The target is the RNA-binding S4 domain-containing protein from Arcanobacterium.

Target sequence: MEECALRLPVKLGQFLKIVNWAESGGEARALIQSGAVEVNGAPEIRHSHQLQEGDVVALKAENGMPAAAIDTYRLVAQ

Starting nanobody, numbered sequentially along the chain: QVQLQESGGGLVQAGGSLRLSCAASGNIGRILRMGWYRQAPGKERELVAGIDNLGILKYADSVKGRFTISRDNAKNTVYLQMNSLKPEDTAVYYCAVYVLFRGASVTVLEYWGQGTQVTVSS

The predicted pose of the binder on its target:
Amino acid sequence: MEECALRLPVKLGQFLKIVNWAESGGEARALIQSGAVEVNGAPEIRHSHQLQEGDVVALKAENGMPAAAIDTYRLVAQ
Amino acid sequence: QVQLQESGGGLVQAGGSLRLSCAASGNIGRILRMGWYRQAPGKERELVAGIDNLGILKYADSVKGRFTISRDNAKNTVYLQMNSLKPEDTAVYYCAVYVLFRGASVTVLEYWGQGTQVTVSS
Repeated sequence: MEECALRLPVKLGQFLKIVNWAESGGEARALIQSGAVEVNGAPEIRHSHQLQEGDVVALKAENGMPAAAIDTYRLVAQ
Repeated sequence: QVQLQESGGGLVQAGGSLRLSCAASGNIGRILRMGWYRQAPGKERELVAGIDNLGILKYADSVKGRFTISRDNAKNTVYLQMNSLKPEDTAVYYCAVYVLFRGASVTVLEYWGQGTQVTVSS
């Protein structure tokens, strides 16, 4: 599982922009509200959800098989 | 949609090298991730190497120092250079991409190639 070192806490929507899963706040909100983003194994639909050290954030595909961890980060404090 | 075409597999002696290619075509959208996976008979499919949207590279521990992933964004193509091949590298190698589409809603879709066989003989 890949680690992402950043200043914490951070809002989920901002995290998507930091890791370039989304190019804008609007795109980040749309991805989150669609259920494509999981936090600690569960869908999170609130773009303002605050992420903490140790959180595992994954981007899932709508048509996905159980995915290998290309699109998963564990957050660590800088 | 997106089509993936792998090439470059084959039969090679232990210690040899192969270079895999995976070209994406069709309605590509925005590619967020590209990577190579492999599956040996009776085993789960595993990540071999990946490159994310920040350009960060990942490797399975078993291939570090022997395999190199790279991409050519102009050609929407990812490569896997495999050096110092071992019999345990024998598997079907699959290319995978995660693509973001902006239609009626924003979606992320996962696409896989058909797979290319790599066989390493001792």

Every structure and effect here is computed rather than measured, from comparisons of predicted interfaces.

What happens if the binder takes Arg30Thr in CDR1 and Asn53Gly in CDR2? Computed binding goes down. Arg30 forms salt bridges with the target's Glu23 and Glu27, while Asn53 hydrogen-bonds to the target backbone at Val19 and Asn20. The mutant cannot be placed reliably, and either loss could be responsible.

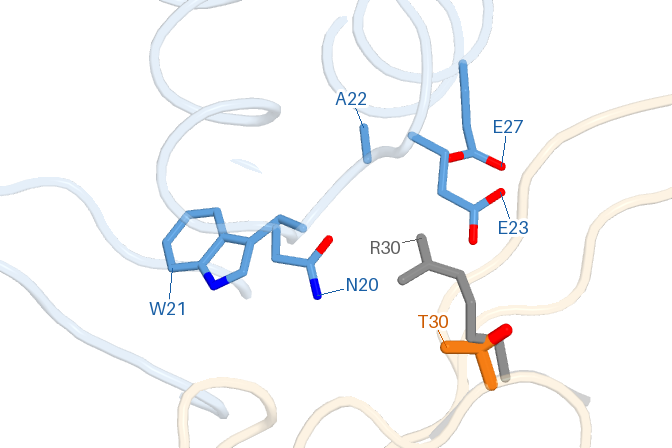
Arg30Thr near target Trp21, Glu23 and Glu27, with the old side chain gray, the new one orange and target residues blue. The close-ups each come from a single predicted structure, whose polar contacts are dashed; only those that persist from model to model count as bonds in the text.

How about Ile56Gly in CDR2 with Arg102Ile in CDR3? The pair is predicted to be harmful, and the mutant's position is uncertain. Ile56 only grazes the target's Glu2, but Arg102 pairs with its Glu23 and Glu27. Losing that positive charge is the likelier cause, though the glycine may also loosen its loop.

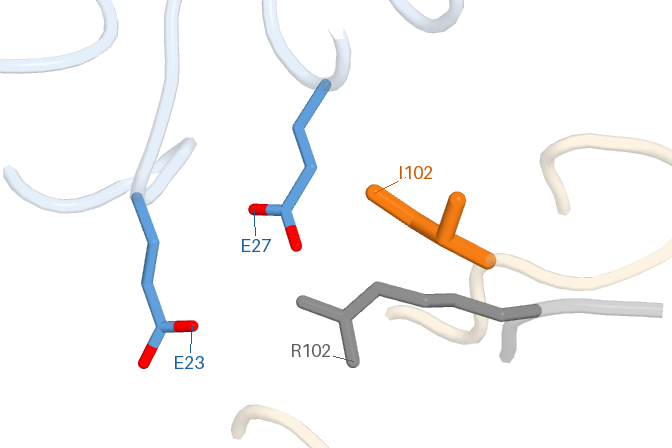
Arg102Ile beside target Glu23 and Glu27.

What does Leu32Ala do in CDR1? It is predicted to diminish binding. Leu32 only brushes the target's Asn20, Trp21 and Leu59, yet with alanine no dependable complex emerges. Such light contacts explain little; perhaps the leucine supports the loop's shape.

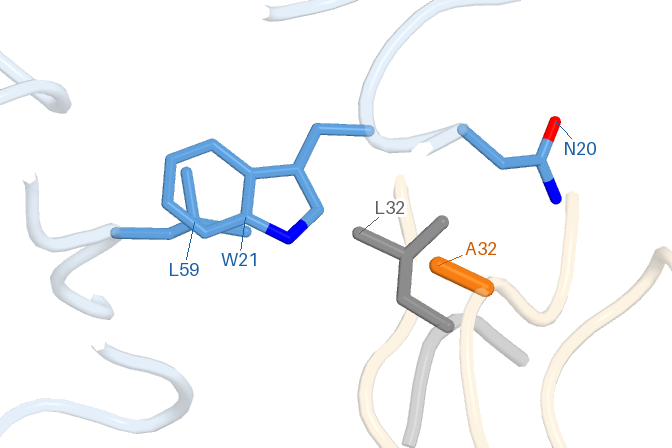
Leu32Ala near target Asn20, Trp21 and Leu59.

Where do Tyr98Leu and Phe101Leu, both in CDR3, take us? Computed binding goes up sharply, and this mutant becomes the current lead. Tyr98 rests on the target's Ala61, whereas Leu98 meets its hydrophobic Leu59. Neither side chain at 101 makes steady contact, and the binder's Arg33, Leu109 and Glu110 actually lose interactions. The smaller residue at 98 may fit better, but this pair alone cannot assign credit.

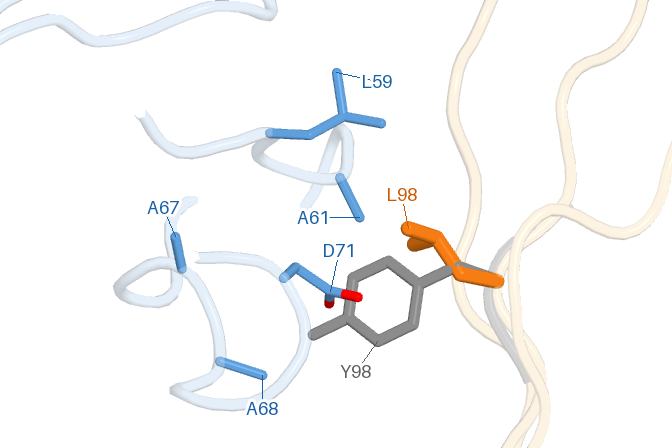
Tyr98Leu with target Leu59, Ala61 and Asp71.

What comes of Arg33Ile in CDR1 together with Leu100Trp in CDR3? The pair is predicted to be very harmful, leaving no trustworthy placement. Arg33 makes a salt bridge with the target's Asp71, which isoleucine cannot do. Leu100 lies against Glu27 and Leu31 of a target helix, where tryptophan may be too bulky.

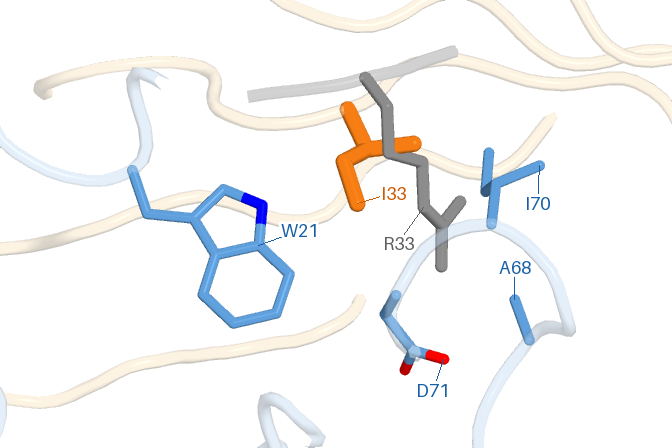
Arg33Ile near target Ile70 and Asp71.

Suppose we try Arg33Asn, with Val106Ile in CDR3? Computed binding falls. Asn33 hydrogen-bonds to the backbone of the target's Ile70, but the salt bridge to Asp71 is gone. Ile106 keeps valine's contacts with target Ala30 and Leu31 and adds Glu27, while the binder's Asn53 rearranges its hydrogen bonds. The new contacts may not repay the lost charge pair.

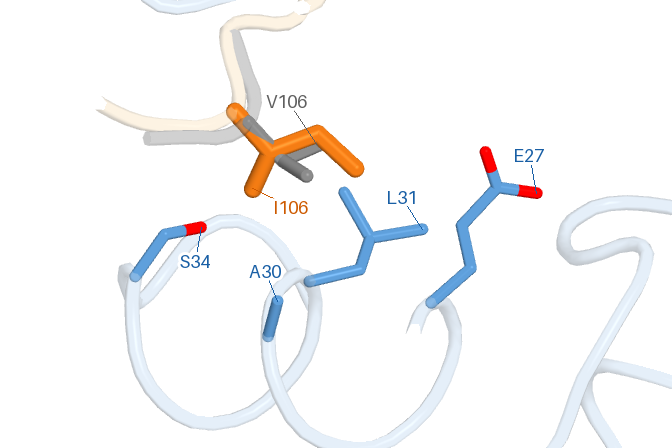
Val106Ile beside target Glu27, Ala30 and Leu31.

What about Asp52Asn in CDR2 and Leu109Phe in CDR3? Together they are predicted to boost binding, and both enter the current lead. Asn52 keeps the hydrogen bond to the target's Tyr73 and adds contact with Ile70. Phe109 settles against target Asn63, and the binder's Glu110 regains a backbone hydrogen bond there. Shedding a negative charge near an acidic surface could help, as could the larger ring.

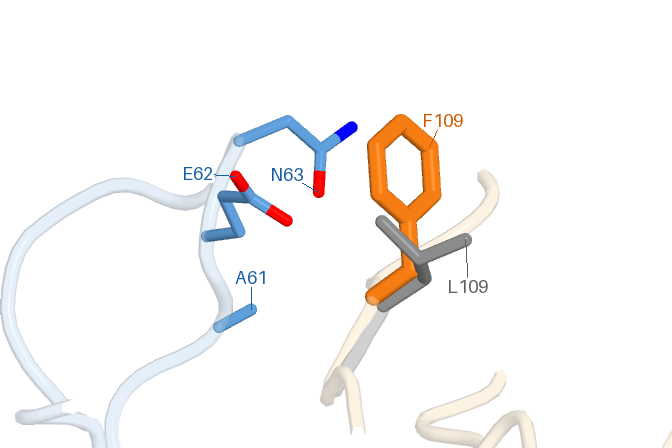
Leu109Phe with target Ala61, Glu62 and Asn63.

How does CDR3 respond to Leu98Pro and Arg102Gln? Computed binding drops steeply. Neither new residue holds a steady contact, so the salt bridges to the target's Glu23 and Glu27 vanish, and the binder's Asn53 and Leu54 let go of target Asn20. Glutamine lacks the charge, and proline may distort the base of the loop.

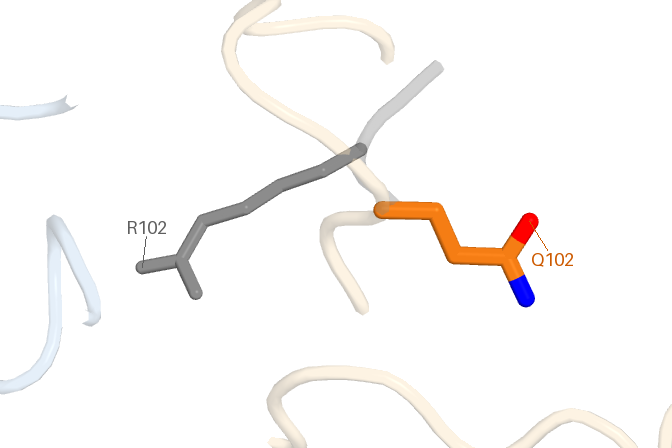
Arg102Gln, with the old binder laid onto the new pose and no target residue close enough to draw.

Does Thr107Ser in CDR3 make a difference? It is predicted to be harmless but no real gain, so the current lead keeps threonine. Thr107 leans on the target's Glu62, which serine, a methyl group smaller, scarcely reaches. That contact apparently counts for little.

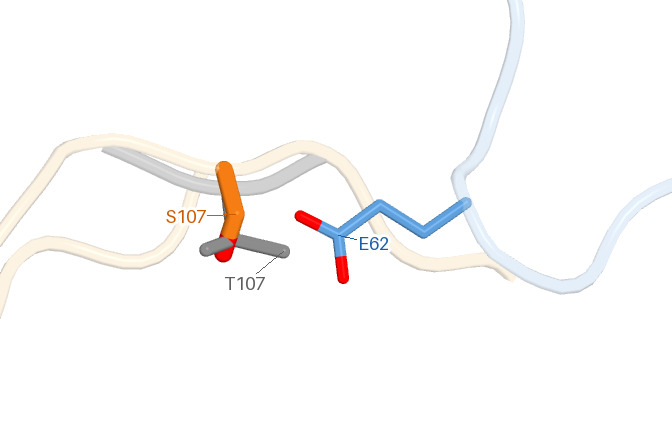
Thr107Ser next to target Glu62.

What if we make Arg33Tyr and Arg102His? These substitutions are predicted to diminish binding greatly. Tyr33 gives up the target's Ile70 and Asp71 and only skims Ala68 and Ala69. His102 hydrogen-bonds to target Glu27, but is shorter than arginine and mostly uncharged. Neither position keeps a salt bridge, which plausibly explains the drop.

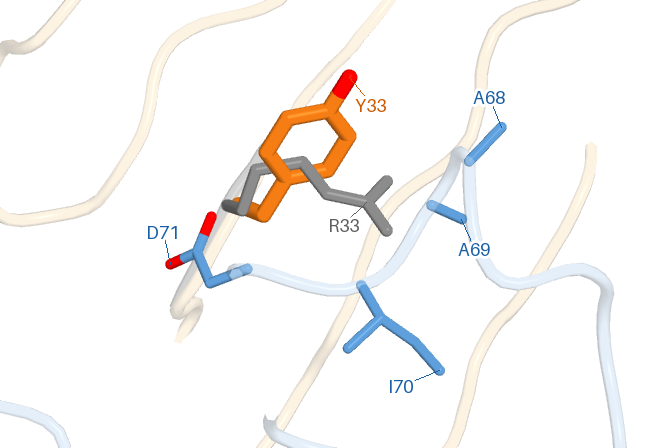
Arg33Tyr near target Ala68, Ala69, Ile70 and Asp71.

And Leu98Tyr by itself, restoring the starting residue? Computed binding goes down a long way. Tyrosine presses on the target's Ala61 and Ile70, and CDR2 contacts shift: Asn52 gains target Asp71, but Asn53 and Leu54 stop nestling against Asn20, and Lys58 leaves Ile70. This isolates position 98, where leucine wins despite touching the target only lightly. The ring probably changes how the whole binder sits.

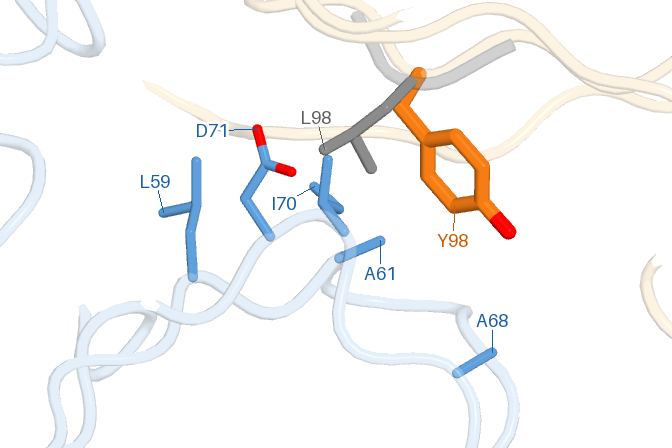
Leu98Tyr with target Leu59, Ala61, Ile70 and Asp71.

What follows from Arg30Phe, paired with Leu57Gly in CDR2? The combination is predicted to be severely harmful, with no clear binding arrangement. Phenylalanine can replace neither Arg30's salt bridges nor its hydrogen bonds to the target backbone at Asn20 and Trp21. Leu57 has no lasting target contact, so any cost there would presumably come through loop shape.

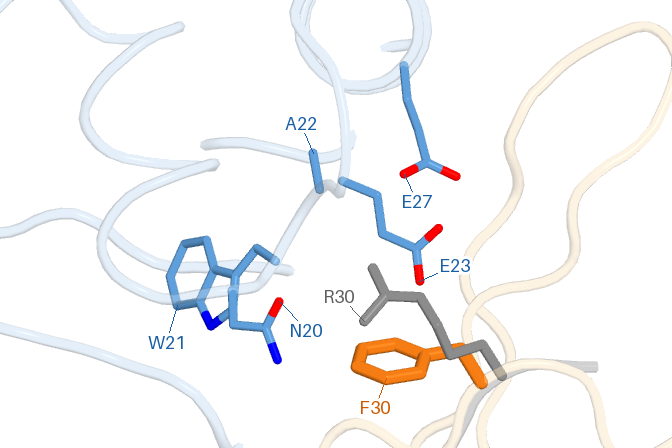
Arg30Phe near target Asn20, Trp21, Glu23 and Glu27.

How does Lys58Tyr in CDR2 fare? It is predicted to be helpful and joins the current lead. Both side chains lie against the target's Ala69 and Ile70, so the contacts alone do not explain the gain. A broad aromatic ring may cover this nonpolar patch better than a flexible, charged lysine.

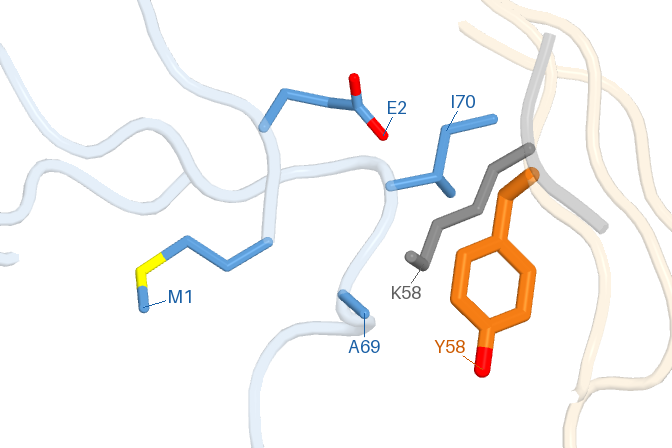
Lys58Tyr beside target Ala69 and Ile70.

What do Arg30Phe and Arg33Lys do together in CDR1? Computed binding plunges, and the mutant finds no convincing position. Arg30's links to the target's Glu23 and Glu27 are again removed. Lysine keeps a positive charge that could pair with target Asp71, but alongside Phe30 we cannot tell whether it would serve.

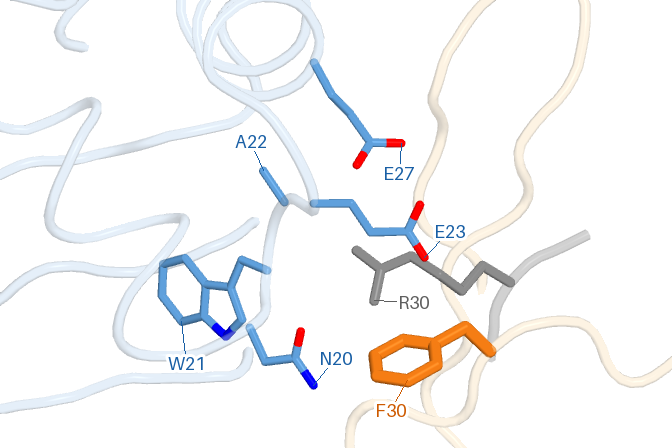
Arg30Phe with target Trp21, Glu23 and Glu27.

What is the effect of Gly50Tyr in CDR2? It is predicted to diminish binding markedly. Gly50 just touches the target's Ile70, while tyrosine only grazes Glu2. Meanwhile the binder's Asn52 loses contact with Ile70, and Tyr58 with both Ala69 and Ile70. Glycine seems to leave room for its neighbours to reach that patch.

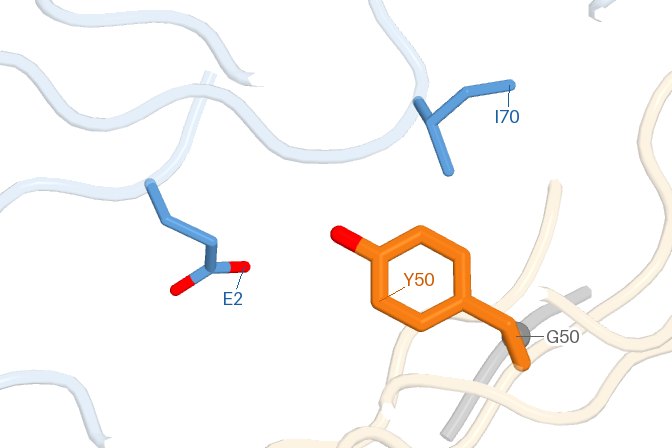
Gly50Tyr near target Glu2 and Ile70.

Now, what of Leu98Met and Val108Tyr in CDR3? The pair is predicted to be strongly harmful. Met98 sits more firmly on the target's Leu59, Ala61 and Asp71. Tyr108 adds target Leu31 and Lys60 to valine's contacts, but the backbone hydrogen bond with Glu62 disappears. More contact need not mean better fit: either side chain may push the loop out of place.

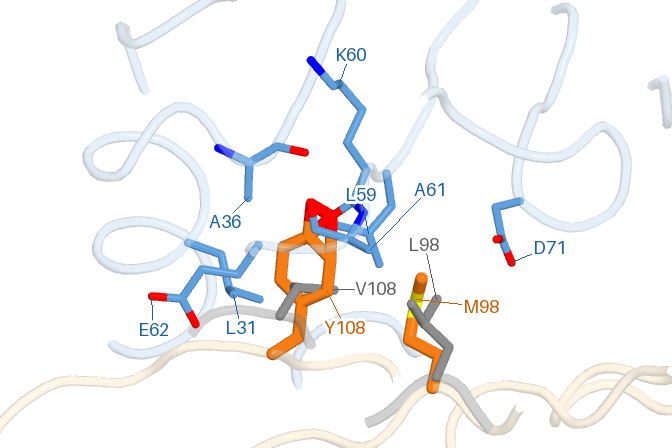
Val108Tyr and Leu98Met among target Leu31, Ala36, Leu59, Lys60, Ala61, Glu62 and Asp71.

What happens when Asn53Gly is combined with Glu110Ala in CDR3? Computed binding goes down substantially. Gly53 makes a backbone hydrogen bond to the target's Asn20 but has no side chain to rest against it. Ala110 bonds through its backbone to target Asn63 and touches Met65, while the binder's Val108 loses Ala36. Both mutants carrying Gly53 fare worse, which hints at a role for asparagine without isolating it.

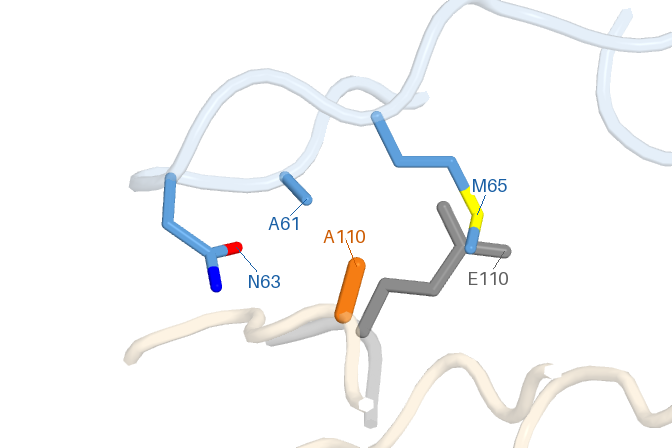
Glu110Ala near target Ala61, Asn63 and Met65.

The best design overall carries Asp52Asn, Lys58Tyr, Tyr98Leu, Phe101Leu and Leu109Phe. It is predicted to bind far better than the starting nanobody, with a confidently modelled interface.

Its sequence is: QVQLQESGGGLVQAGGSLRLSCAASGNIGRILRMGWYRQAPGKERELVAGINNLGILYYADSVKGRFTISRDNAKNTVYLQMNSLKPEDTAVYYCAVLVLLRGASVTVFEYWGQGTQVTVSS

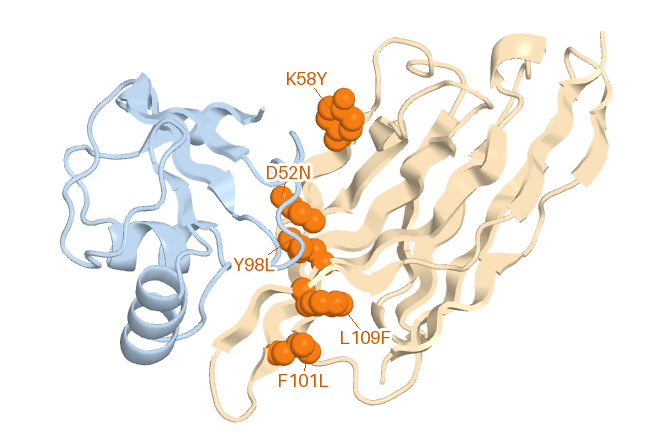
The final complex, with the target pale blue, the binder pale orange and side chains that differ from the start as orange spheres.

So what does this target want from a binder? The predictions favor arginines at binder positions 30 and 102, facing the target's Glu23 and Glu27, and at 33, facing its Asp71. Every mutant replacing one of these fares worse, although each carries a second substitution. In CDR2 they favor neutral hydrogen-bonding side chains, with Asn52 at target Tyr73 and Asn53 at target Asn20, plus an aromatic Tyr58 over target Ala69 and Ile70.

In CDR3 the favored side chains are modest and aliphatic: leucine at 98, Leu100 and Val106 against the target helix around Leu31, and Val108 on target Ala36, Leu59 and Ala61, with its backbone bonded to Glu62. Position 107 accepts threonine or serine. The predictions argue against removing the positive charges, trimming Leu32, or putting tyrosine at 50 or 98, and, less directly, against large rings at 100 and 108.